# Side-chain variants of a minibinder against a Rhodobacterales kinase

The starting design is a 78-residue minibinder that lays one strand and one helix against its target, a nucleoside/nucleotide kinase family protein from Rhodobacterales. All structures and outcomes here are computed predictions, and real binding may differ.

Target sequence: MQAILRRLSDKGGEGHRLLVGIAGPPASGKSTLSDVLQARLTERGVPTVVVPMDGFHLDNRLLDEMGLRDRKGAPETFDVGGLVTLLGKLRETVGSVYLPVFDREMDLSIAAARVVSPETEVVIVEGNYLLFDEPAWRGLADLWDVTIWIDTPLDVVRQRCIQRWLDHGHSPEAAKARAEGNDLRNAERVSAARLPADFVVSDEDDGS

Starting binder: SNEPRYRLTIRAKADPERVRFFHEVLEGLGLMKDGLPTENFRIRTVYDPDAGRDFVIYHVRGTVEAALEFILAYLQNL

A model of the two together, with the target as the first chain:
């Protein structure tokens, strides 16, 4: 706590914010960890905002034109350049920074739907591909101050993704097809080509 | 114990002050004692050729709350 405040004070007047990247496969608990950290930092007097990566989905019309609609959620279906630009603004801008938010009901991103205020000192960004060692995503690597990977086993990812599609009203057959044909494949790609993280966190099922 | 457990892997640059800081935090959490690891704790050094330097890897087990406290302490010392 005190070192974060001191570091920000040492950079006073420069508009510098601390950027925390939280990555992991789908259904790994990234949002939960992000929300807990944000709440704990805020309680300690450090203004903190969570920024989900999902606001940077390419729009469905673009995905249709690219032939990628069936792969929505894959690494190729995000505006990575927009995310890189946002992170640059967050590090360097004293004033407010506006960002898009993904709306699940409308299945689209809404531009300028969230604000990071001038008082914000820590920004937690969470998303599946923030540590993906592929040329398009590797450009994020130098922008983080701290990185966290949630190391959920792929068989657990598979089951959680199936359950998530079931919870959203899909049939058991459709849920399995979506989880195995897209979600799990994407998780496998990232696991095979992951950059090192400052923290790796996992549940230990056998450690009771 | 029914409490959620975690395995925390901490990757830190292998410089003396950072290593000393992490050892102090780990002792405060009961994961090290008198500078020595406890039974669910491992240390190794890994060379990262892309960074051109050594890193110390700490493998620890703990509760979710202990993991959060360590992450918060780390953020305090960036």
């Amino acid at each position: 706590m005190q070192a974060i405040l001191r570091r920000l004070s040492d950079k006073g007047g420069e508009g510098h914010r601390l950027l925390v990247g939280i990555a992991g496969p789908p259904a790994s608990g990234k949002s939960t960890l992000s929300d807990v950290l944000q709440a704990r930092l805020t309680e300690r007097g450090v203004p903190t905002v969570v920024v989900p990566m999902d606001g940077f989905h390419l729009d469905n019309r673009l995905l249709d034109e690219m032939g990628l609609r069936d792969r929505k959620g894959a690494p190729e279906t995000f505006d990575v350049g927009g995310l890189v630009t946002l992170l640059g603004k967050l590090r360097e801008t004293v004033g407010s920074v506006y960002l898009p938010v993904f709306d699940r009901e409308m299945d689209l991103s809404i531009a300028a739907a969230r604000v990071v205020s001038p008082e914000t000192e820590v920004v937690i960004v969470e998303g599946n591909y923030l540590l993906f060692d592929e040329p398009a995503w590797r450009g994020l690597a130098d922008l983080w101050d701290v990185t966290i990977w949630i190391d959920t086993p792929l068989d657990v990812v598979r089951q959680r993704c199936i359950q998530r599609w079931l919870d959203h009203g899909h049939s058991p057959e459709a849920a399995k097809a979506r989880a195995e044909g897209n979600d799990l494949r994407n998780a496998e790609r990232v696991s095979a080509a992951r950059l090192p993280a400052d923290f790796v966190v996992s549940d230990e099922d056998d450690g009771s | 114990s029914n409490e959620p457990r975690y395995r925390l892997t901490i990757r830190a640059k292998a410089d003396p002050e950072r290593v000393r800081f992490f050892h102090e935090v780990l002792e405060g959490l009961g994961l090290m004692k008198d500078g020595l690891p406890t039974e669910n704790f491992r240390i190794r050094t890994v060379y990262d050729p892309d960074a051109g330097r050594d890193f110390v890897i700490y493998h620890v087990r703990g509760t979710v709350e202990a993991a959060l406290e360590f992450i918060l302490a780390y953020l305090q010392n960036l």

The binder's first strand pairs with the target through backbone hydrogen bonds to Asp198, Val200, Ser202 and Glu204. Its second helix rests on a largely hydrophobic surface that includes target Leu37, Leu41, Val146 and Phe199, while binder Glu69 forms salt bridges with target Arg40 and Arg44.

Each step alters the binder and is compared with the reference, the best design so far. Substitutions carry forward only when a variant becomes the reference.

## The second helix and the tail

In step 1, the Tyr74→His variant shows essentially unchanged predicted binding. Histidine lies against target Val146 and Phe199 as tyrosine does, so a smaller ring seems adequate. Binder Leu78 loses its contact with target Arg7 at no evident cost.

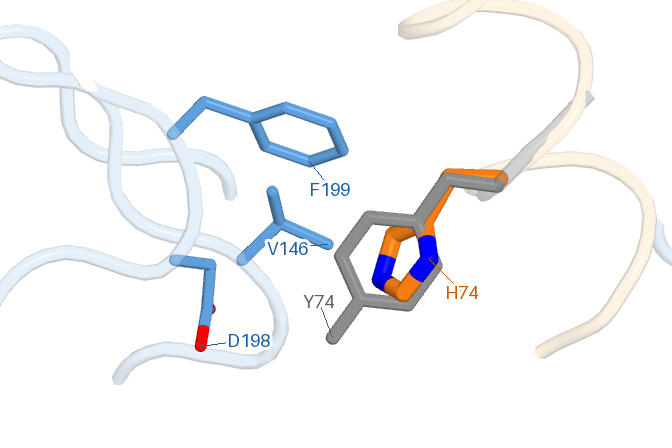
Tyr74→His, with the old side chain in gray, the new one in orange, and target Val146, Asp198 and Phe199 in blue. Only one of the repeated predictions is pictured each time, with dashes for its possible hydrogen bonds; only those that persist from model to model count as bonds in the text.

In the Glu65→Phe variant of step 2, the modelled interaction is weakened. Glu65 has no stable target contact in the reference, and the variant cannot be placed reliably, so the contacts do not explain the loss. An acid may simply suit the neighbourhood of target Arg40 better than a bulky hydrophobic ring.

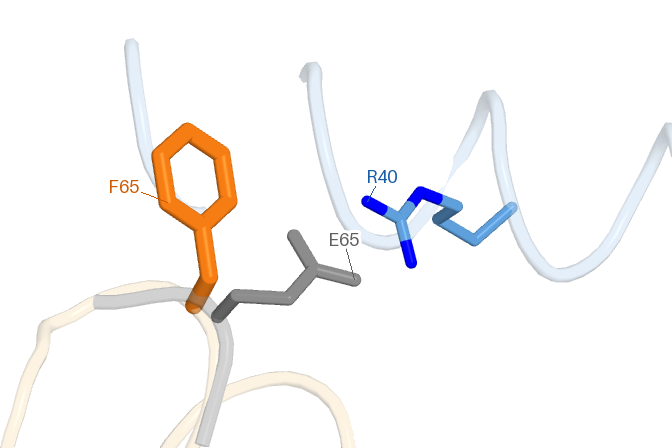
Glu65→Phe near target Arg40.

Step 3 is Glu69→Gln + Tyr74→Leu, and the prediction is worse. Glutamine lacks the charge that pairs with target Arg40 and Arg44, and leucine replaces the ring on target Val146 and Phe199. The binding mode becomes uncertain, and either substitution could be responsible.

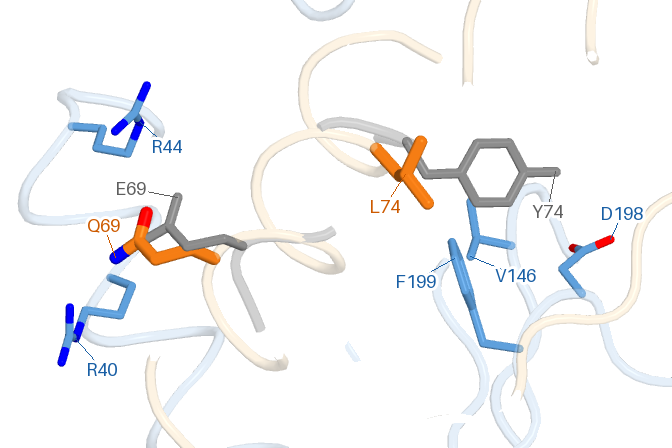
Glu69→Gln + Tyr74→Leu with target Arg40, Arg44, Val146 and Phe199.

In step 4, the Tyr74→Phe variant shows about the same computed binding. The ring keeps target Val146 and Phe199 as partners, suggesting that the hydroxyl is dispensable. Elsewhere, binder Arg5 gains a salt bridge to target Asp206, while binder Arg11 and Leu78 lose their packing against target Pro196 and Arg7, respectively.

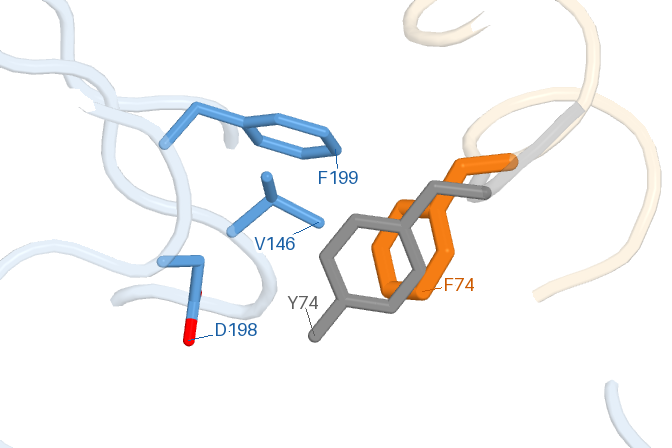
Tyr74→Phe beside target Val146, Asp198 and Phe199.

With Leu78→Glu in step 5, the interaction is predicted to weaken. The terminal leucine lies against target Arg7, Leu18 and Val146, whereas the variant has no dependable placement. A carboxylate is probably a poor match for this mostly nonpolar patch, which also borders target Asp145.

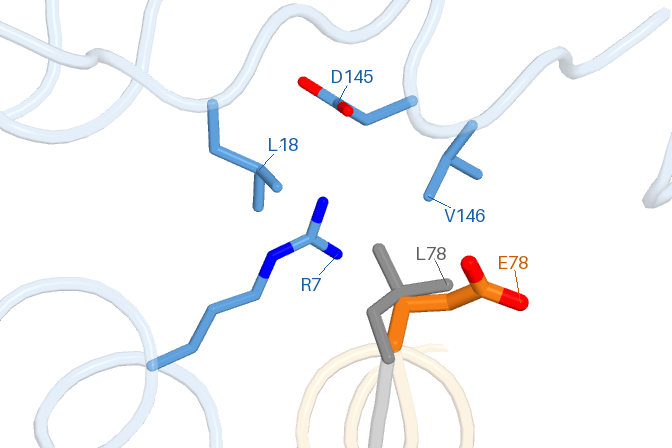
Leu78→Glu, overlaid on the reference pose, with target Arg7, Leu18, Asp145 and Val146.

## The paired strand

For step 6, Leu8→Tyr, the computed call is no real difference. Both side chains touch target Val201, so the site appears to have room for a ring without rewarding it. Binder Gln76 gains packing against target Ile4, and binder Arg11 loses it at target Pro196.

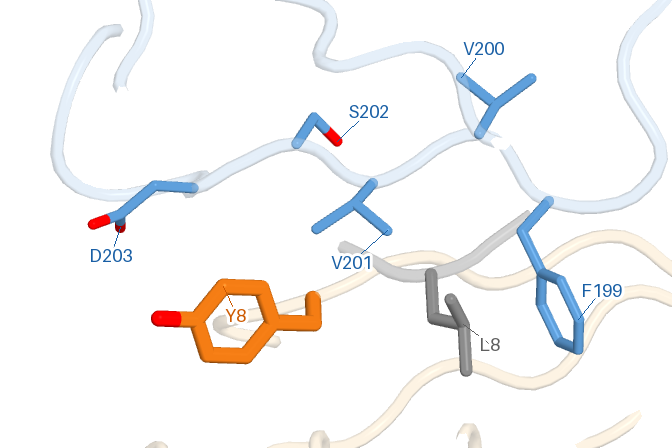
Leu8→Tyr along the target strand from Phe199 to Asp203.

## The helix face and its end

In step 7, the Leu75→Ile variant shows better predicted binding and becomes the reference. Leucine contacts target Ile4 and Val146, while isoleucine meets target Val20 and Leu41. The two are equal in size, so shape is the likely cause: branching closer to the backbone may fit this hydrophobic surface more snugly. Binder Tyr6 also picks up target Ser202, and binder Leu78 lets go of target Arg7.

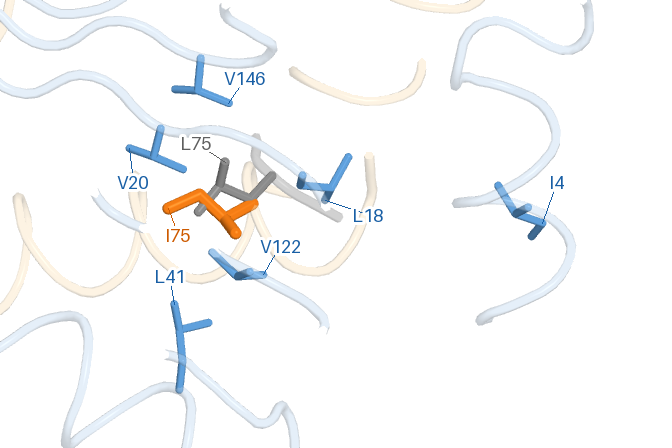
Leu75→Ile among target Ile4, Leu18, Val20, Leu41, Val122 and Val146.

In the Ile71→Leu + Gln76→Ala variant of step 8, the modelled interaction is greatly weakened. In the reference, Ile71 sits among target Leu37, Ile148 and Phe199, and Gln76 leans on target Arg44 and hydrogen-bonds to it. The variant finds no convincing pose. Altered branching, the missing amide or both could account for this.

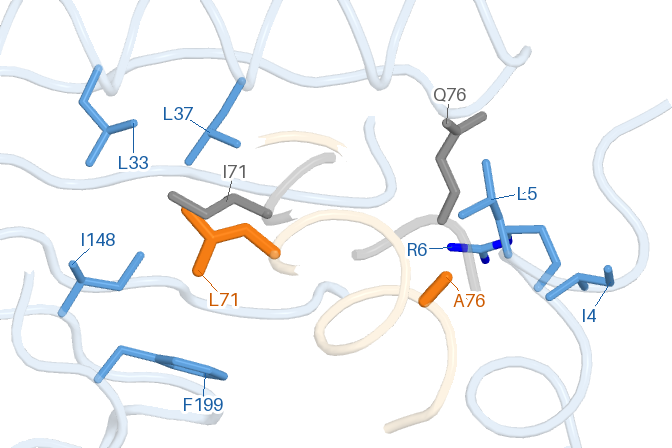
Ile71→Leu + Gln76→Ala with target residues including Ile4, Leu37, Ile148 and Phe199.

Step 9, Asn77→Ser, comes out level in the prediction. Neither residue makes a lasting contact with the target, which is consistent with one small polar side chain standing in for another.

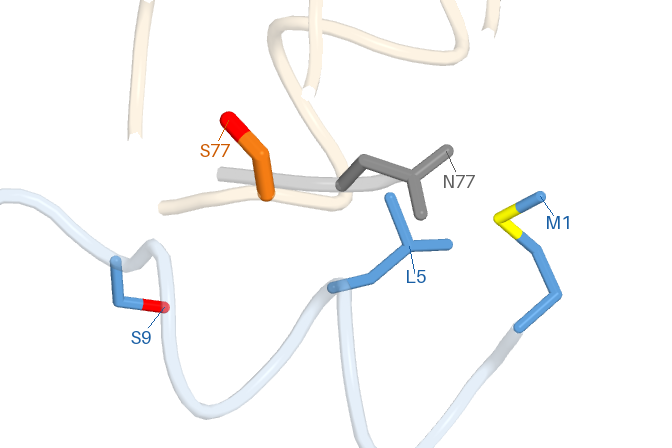
Asn77→Ser near target Met1, Leu5 and Ser9.

In step 10, the Phe70→Tyr + Leu72→Asp variant shows far poorer predicted binding. The reference has Phe70 on target Phe199 and Leu72 against target Leu37, Arg40, Leu41 and Arg44; the variant's position is unresolved. Burying a short acid beside two leucines is a plausible penalty even with arginines nearby, but its effect cannot be separated from that of the added hydroxyl.

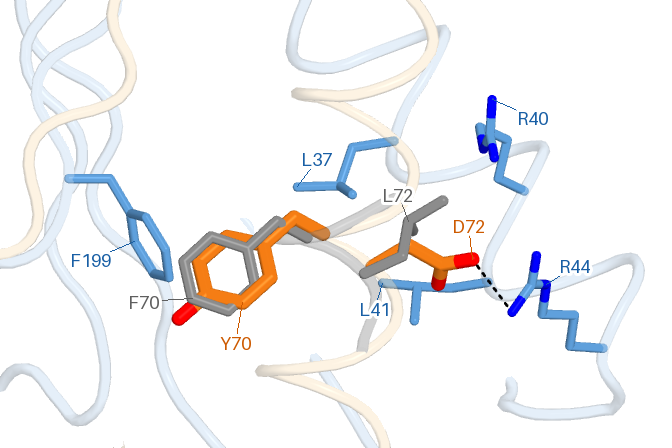
Phe70→Tyr + Leu72→Asp with target Leu37, Arg40, Leu41, Arg44 and Phe199.

With Ile71→Val in step 11, the computed interaction is weakened. Valine retains target Leu37 and Phe199 but no longer reaches target Ile148. It branches like isoleucine and is one carbon smaller, so the loss probably reflects a less completely filled pocket.

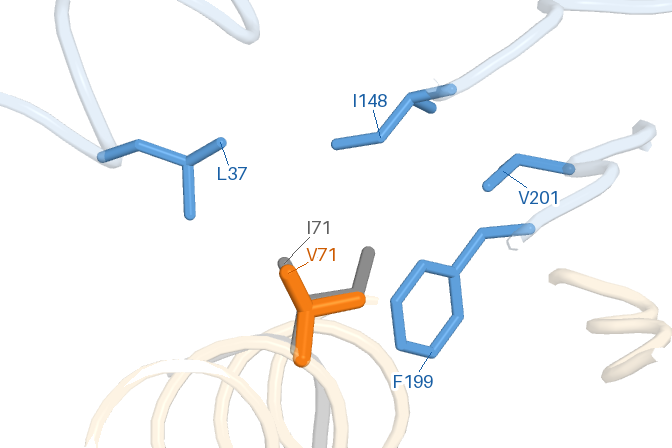
Ile71→Val among target Leu37, Ile148, Phe199 and Val201.

## Across the strand and helix contacts

Step 12 combines Tyr6→Ala + Asn77→Ser, and the prediction is far better, so both enter the reference. Tyr6 presses against target Val201, Ser202 and Asp203, whereas alanine only grazes target Ser202, Asp203 and Glu204. Ser77 now makes a backbone hydrogen bond with target Arg7.

Because Asn77→Ser alone is neutral in step 9, the gain points to Tyr6→Ala, possibly with help from the serine. Removing a bulky ring may let the paired strands settle more comfortably, even though side-chain contact is reduced.

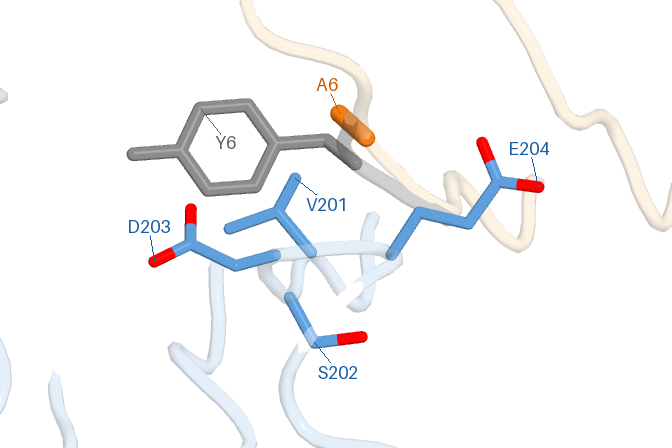
Tyr6→Ala opposite target Val201, Ser202, Asp203 and Glu204.

In step 13, the Glu65→Asp variant shows poorer predicted binding. In the current reference, Glu65 forms a salt bridge with target Arg40. Aspartate keeps it, so the contacts alone do not explain the result; the longer glutamate may reach its partner with less strain.

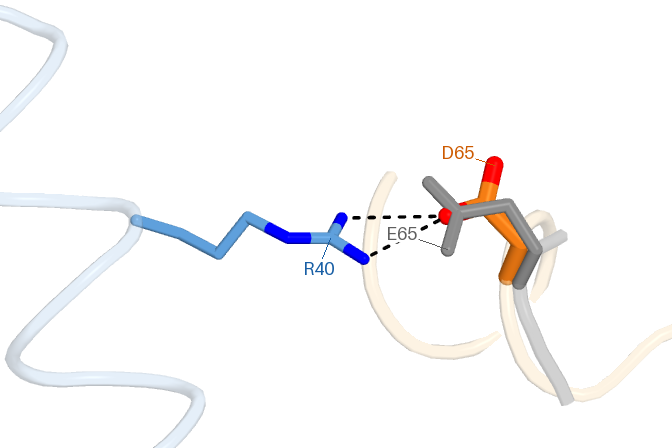
Glu65→Asp beside target Arg40.

In the Gln76→Leu + Leu78→Gln variant of step 14, the interaction is expected to be much weaker. Leu76 stays on target Leu41 but gives up the hydrogen bond and packing with target Arg44, and binder Leu72 loses that arginine too. Gln78 still touches target Leu18, now with a polar side chain. New contacts from binder Leu8 to target Val201 and from binder Ile75 to target Val146 evidently do not compensate. Either substitution may contribute to the loss.

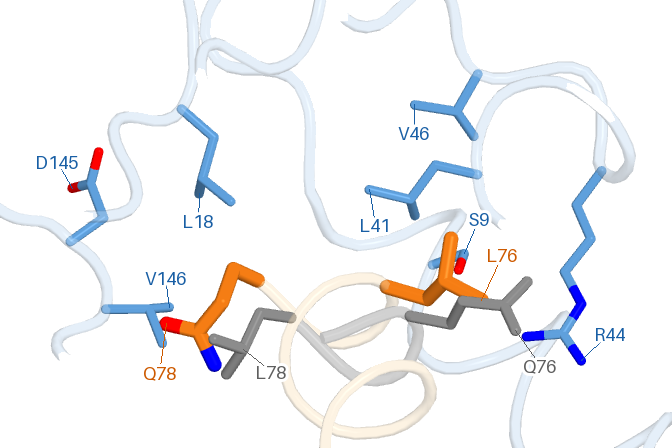
Gln76→Leu + Leu78→Gln with target residues including Leu18, Leu41, Arg44 and Val146.

For step 15, Arg7→Glu + Leu72→Ala, the computed call is far worse. Glu7 preserves the backbone pairing with target Ser202 but brings a negative charge close to target Glu204 and drops the arginine's contacts with target Ser208. Binder Arg5 also loses its hold on Glu204. Meanwhile, Ala72 reaches only target Leu41, giving up Leu37, Arg40 and Arg44. Charge repulsion and lost packing are both plausible causes, and this step does not separate them.

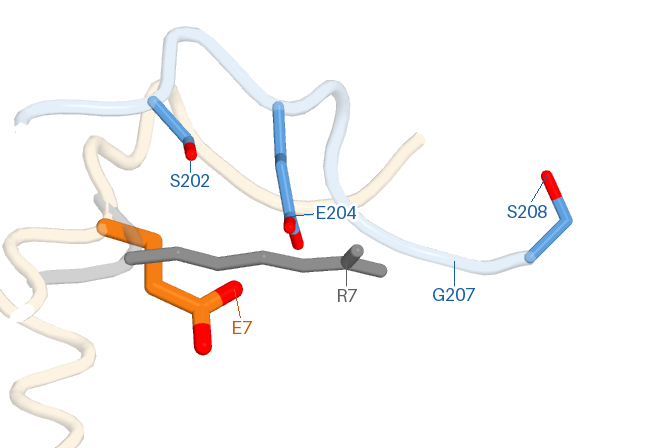
Arg7→Glu near target Ser202, Glu204, Gly207 and Ser208.

In step 16, the Phe70→Ile variant shows better predicted binding and becomes the reference. Isoleucine only brushes target Phe199, against which the phenylalanine rests. However, binder Phe22 now reaches Phe199, binder Ile71 meets target Ile148, and binder Ile75 meets target Val122. The smaller side chain may let its neighbours seat more closely, outweighing the loss of the salt bridge between binder Glu69 and target Arg40.

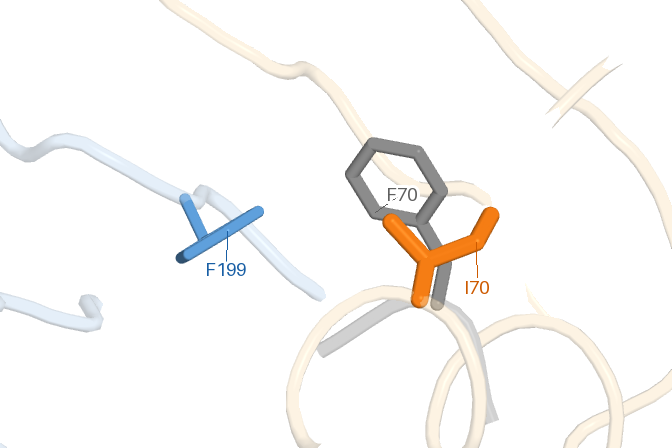
Phe70→Ile beside target Phe199.

## The whole interface

The best design of the series carries Tyr6→Ala + Phe70→Ile + Leu75→Ile + Asn77→Ser. Its predicted binding is far better than that of the starting design, and its interface is modelled with confidence.

Final binder: SNEPRARLTIRAKADPERVRFFHEVLEGLGLMKDGLPTENFRIRTVYDPDAGRDFVIYHVRGTVEAALEIILAYIQSL

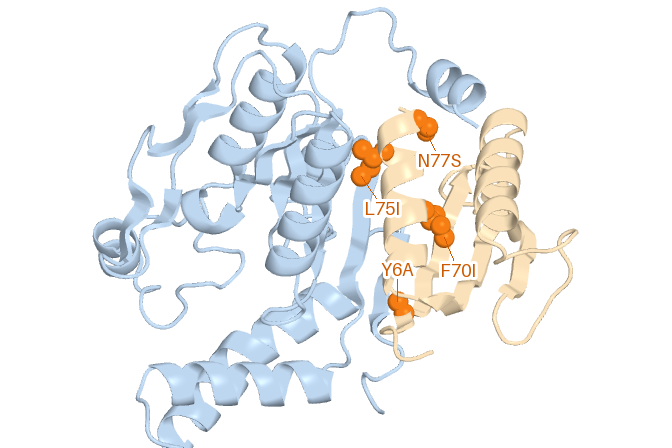
The final complex, with the target in pale blue, the binder in pale orange and the side chains that differ from the start as orange spheres.

The predictions favor a binder that pairs its strand with the backbone of target Asp198 to Glu204 and covers the adjacent hydrophobic surface with closely fitted aliphatic side chains. At the centre, binder Ile71 reaches target Leu37, Ile148 and Phe199, binder Leu72 spans target Leu37 to Arg44, and binder Ile75 meets target Val20, Leu41 and Val122. Isoleucine is preferred to valine at 71 and to leucine at 75. Binder position 78 favors leucine over an acid, while 74 accepts tyrosine, phenylalanine or histidine, and 8 accepts leucine or tyrosine.

Around this core, the predictions favor complementary polar groups. Binder Glu65 and Glu69 pair with target Arg40 and Arg44, binder Gln76 hydrogen-bonds to Arg44, and binder Arg5, Arg7 and Arg61 gather around target Glu204. Support for the residues at binder positions 7, 69, 72 and 76 comes from contacts and double substitutions only, and for 5 and 61 from contacts alone.

The models disfavor an acid on the hydrophobic surface or facing target Glu204, a shortened side chain at binder position 65 or 71, and phenylalanine at 65. They also prefer smaller residues to rings at binder positions 6 and 70, where lighter contact seems to help the rest of the interface fit.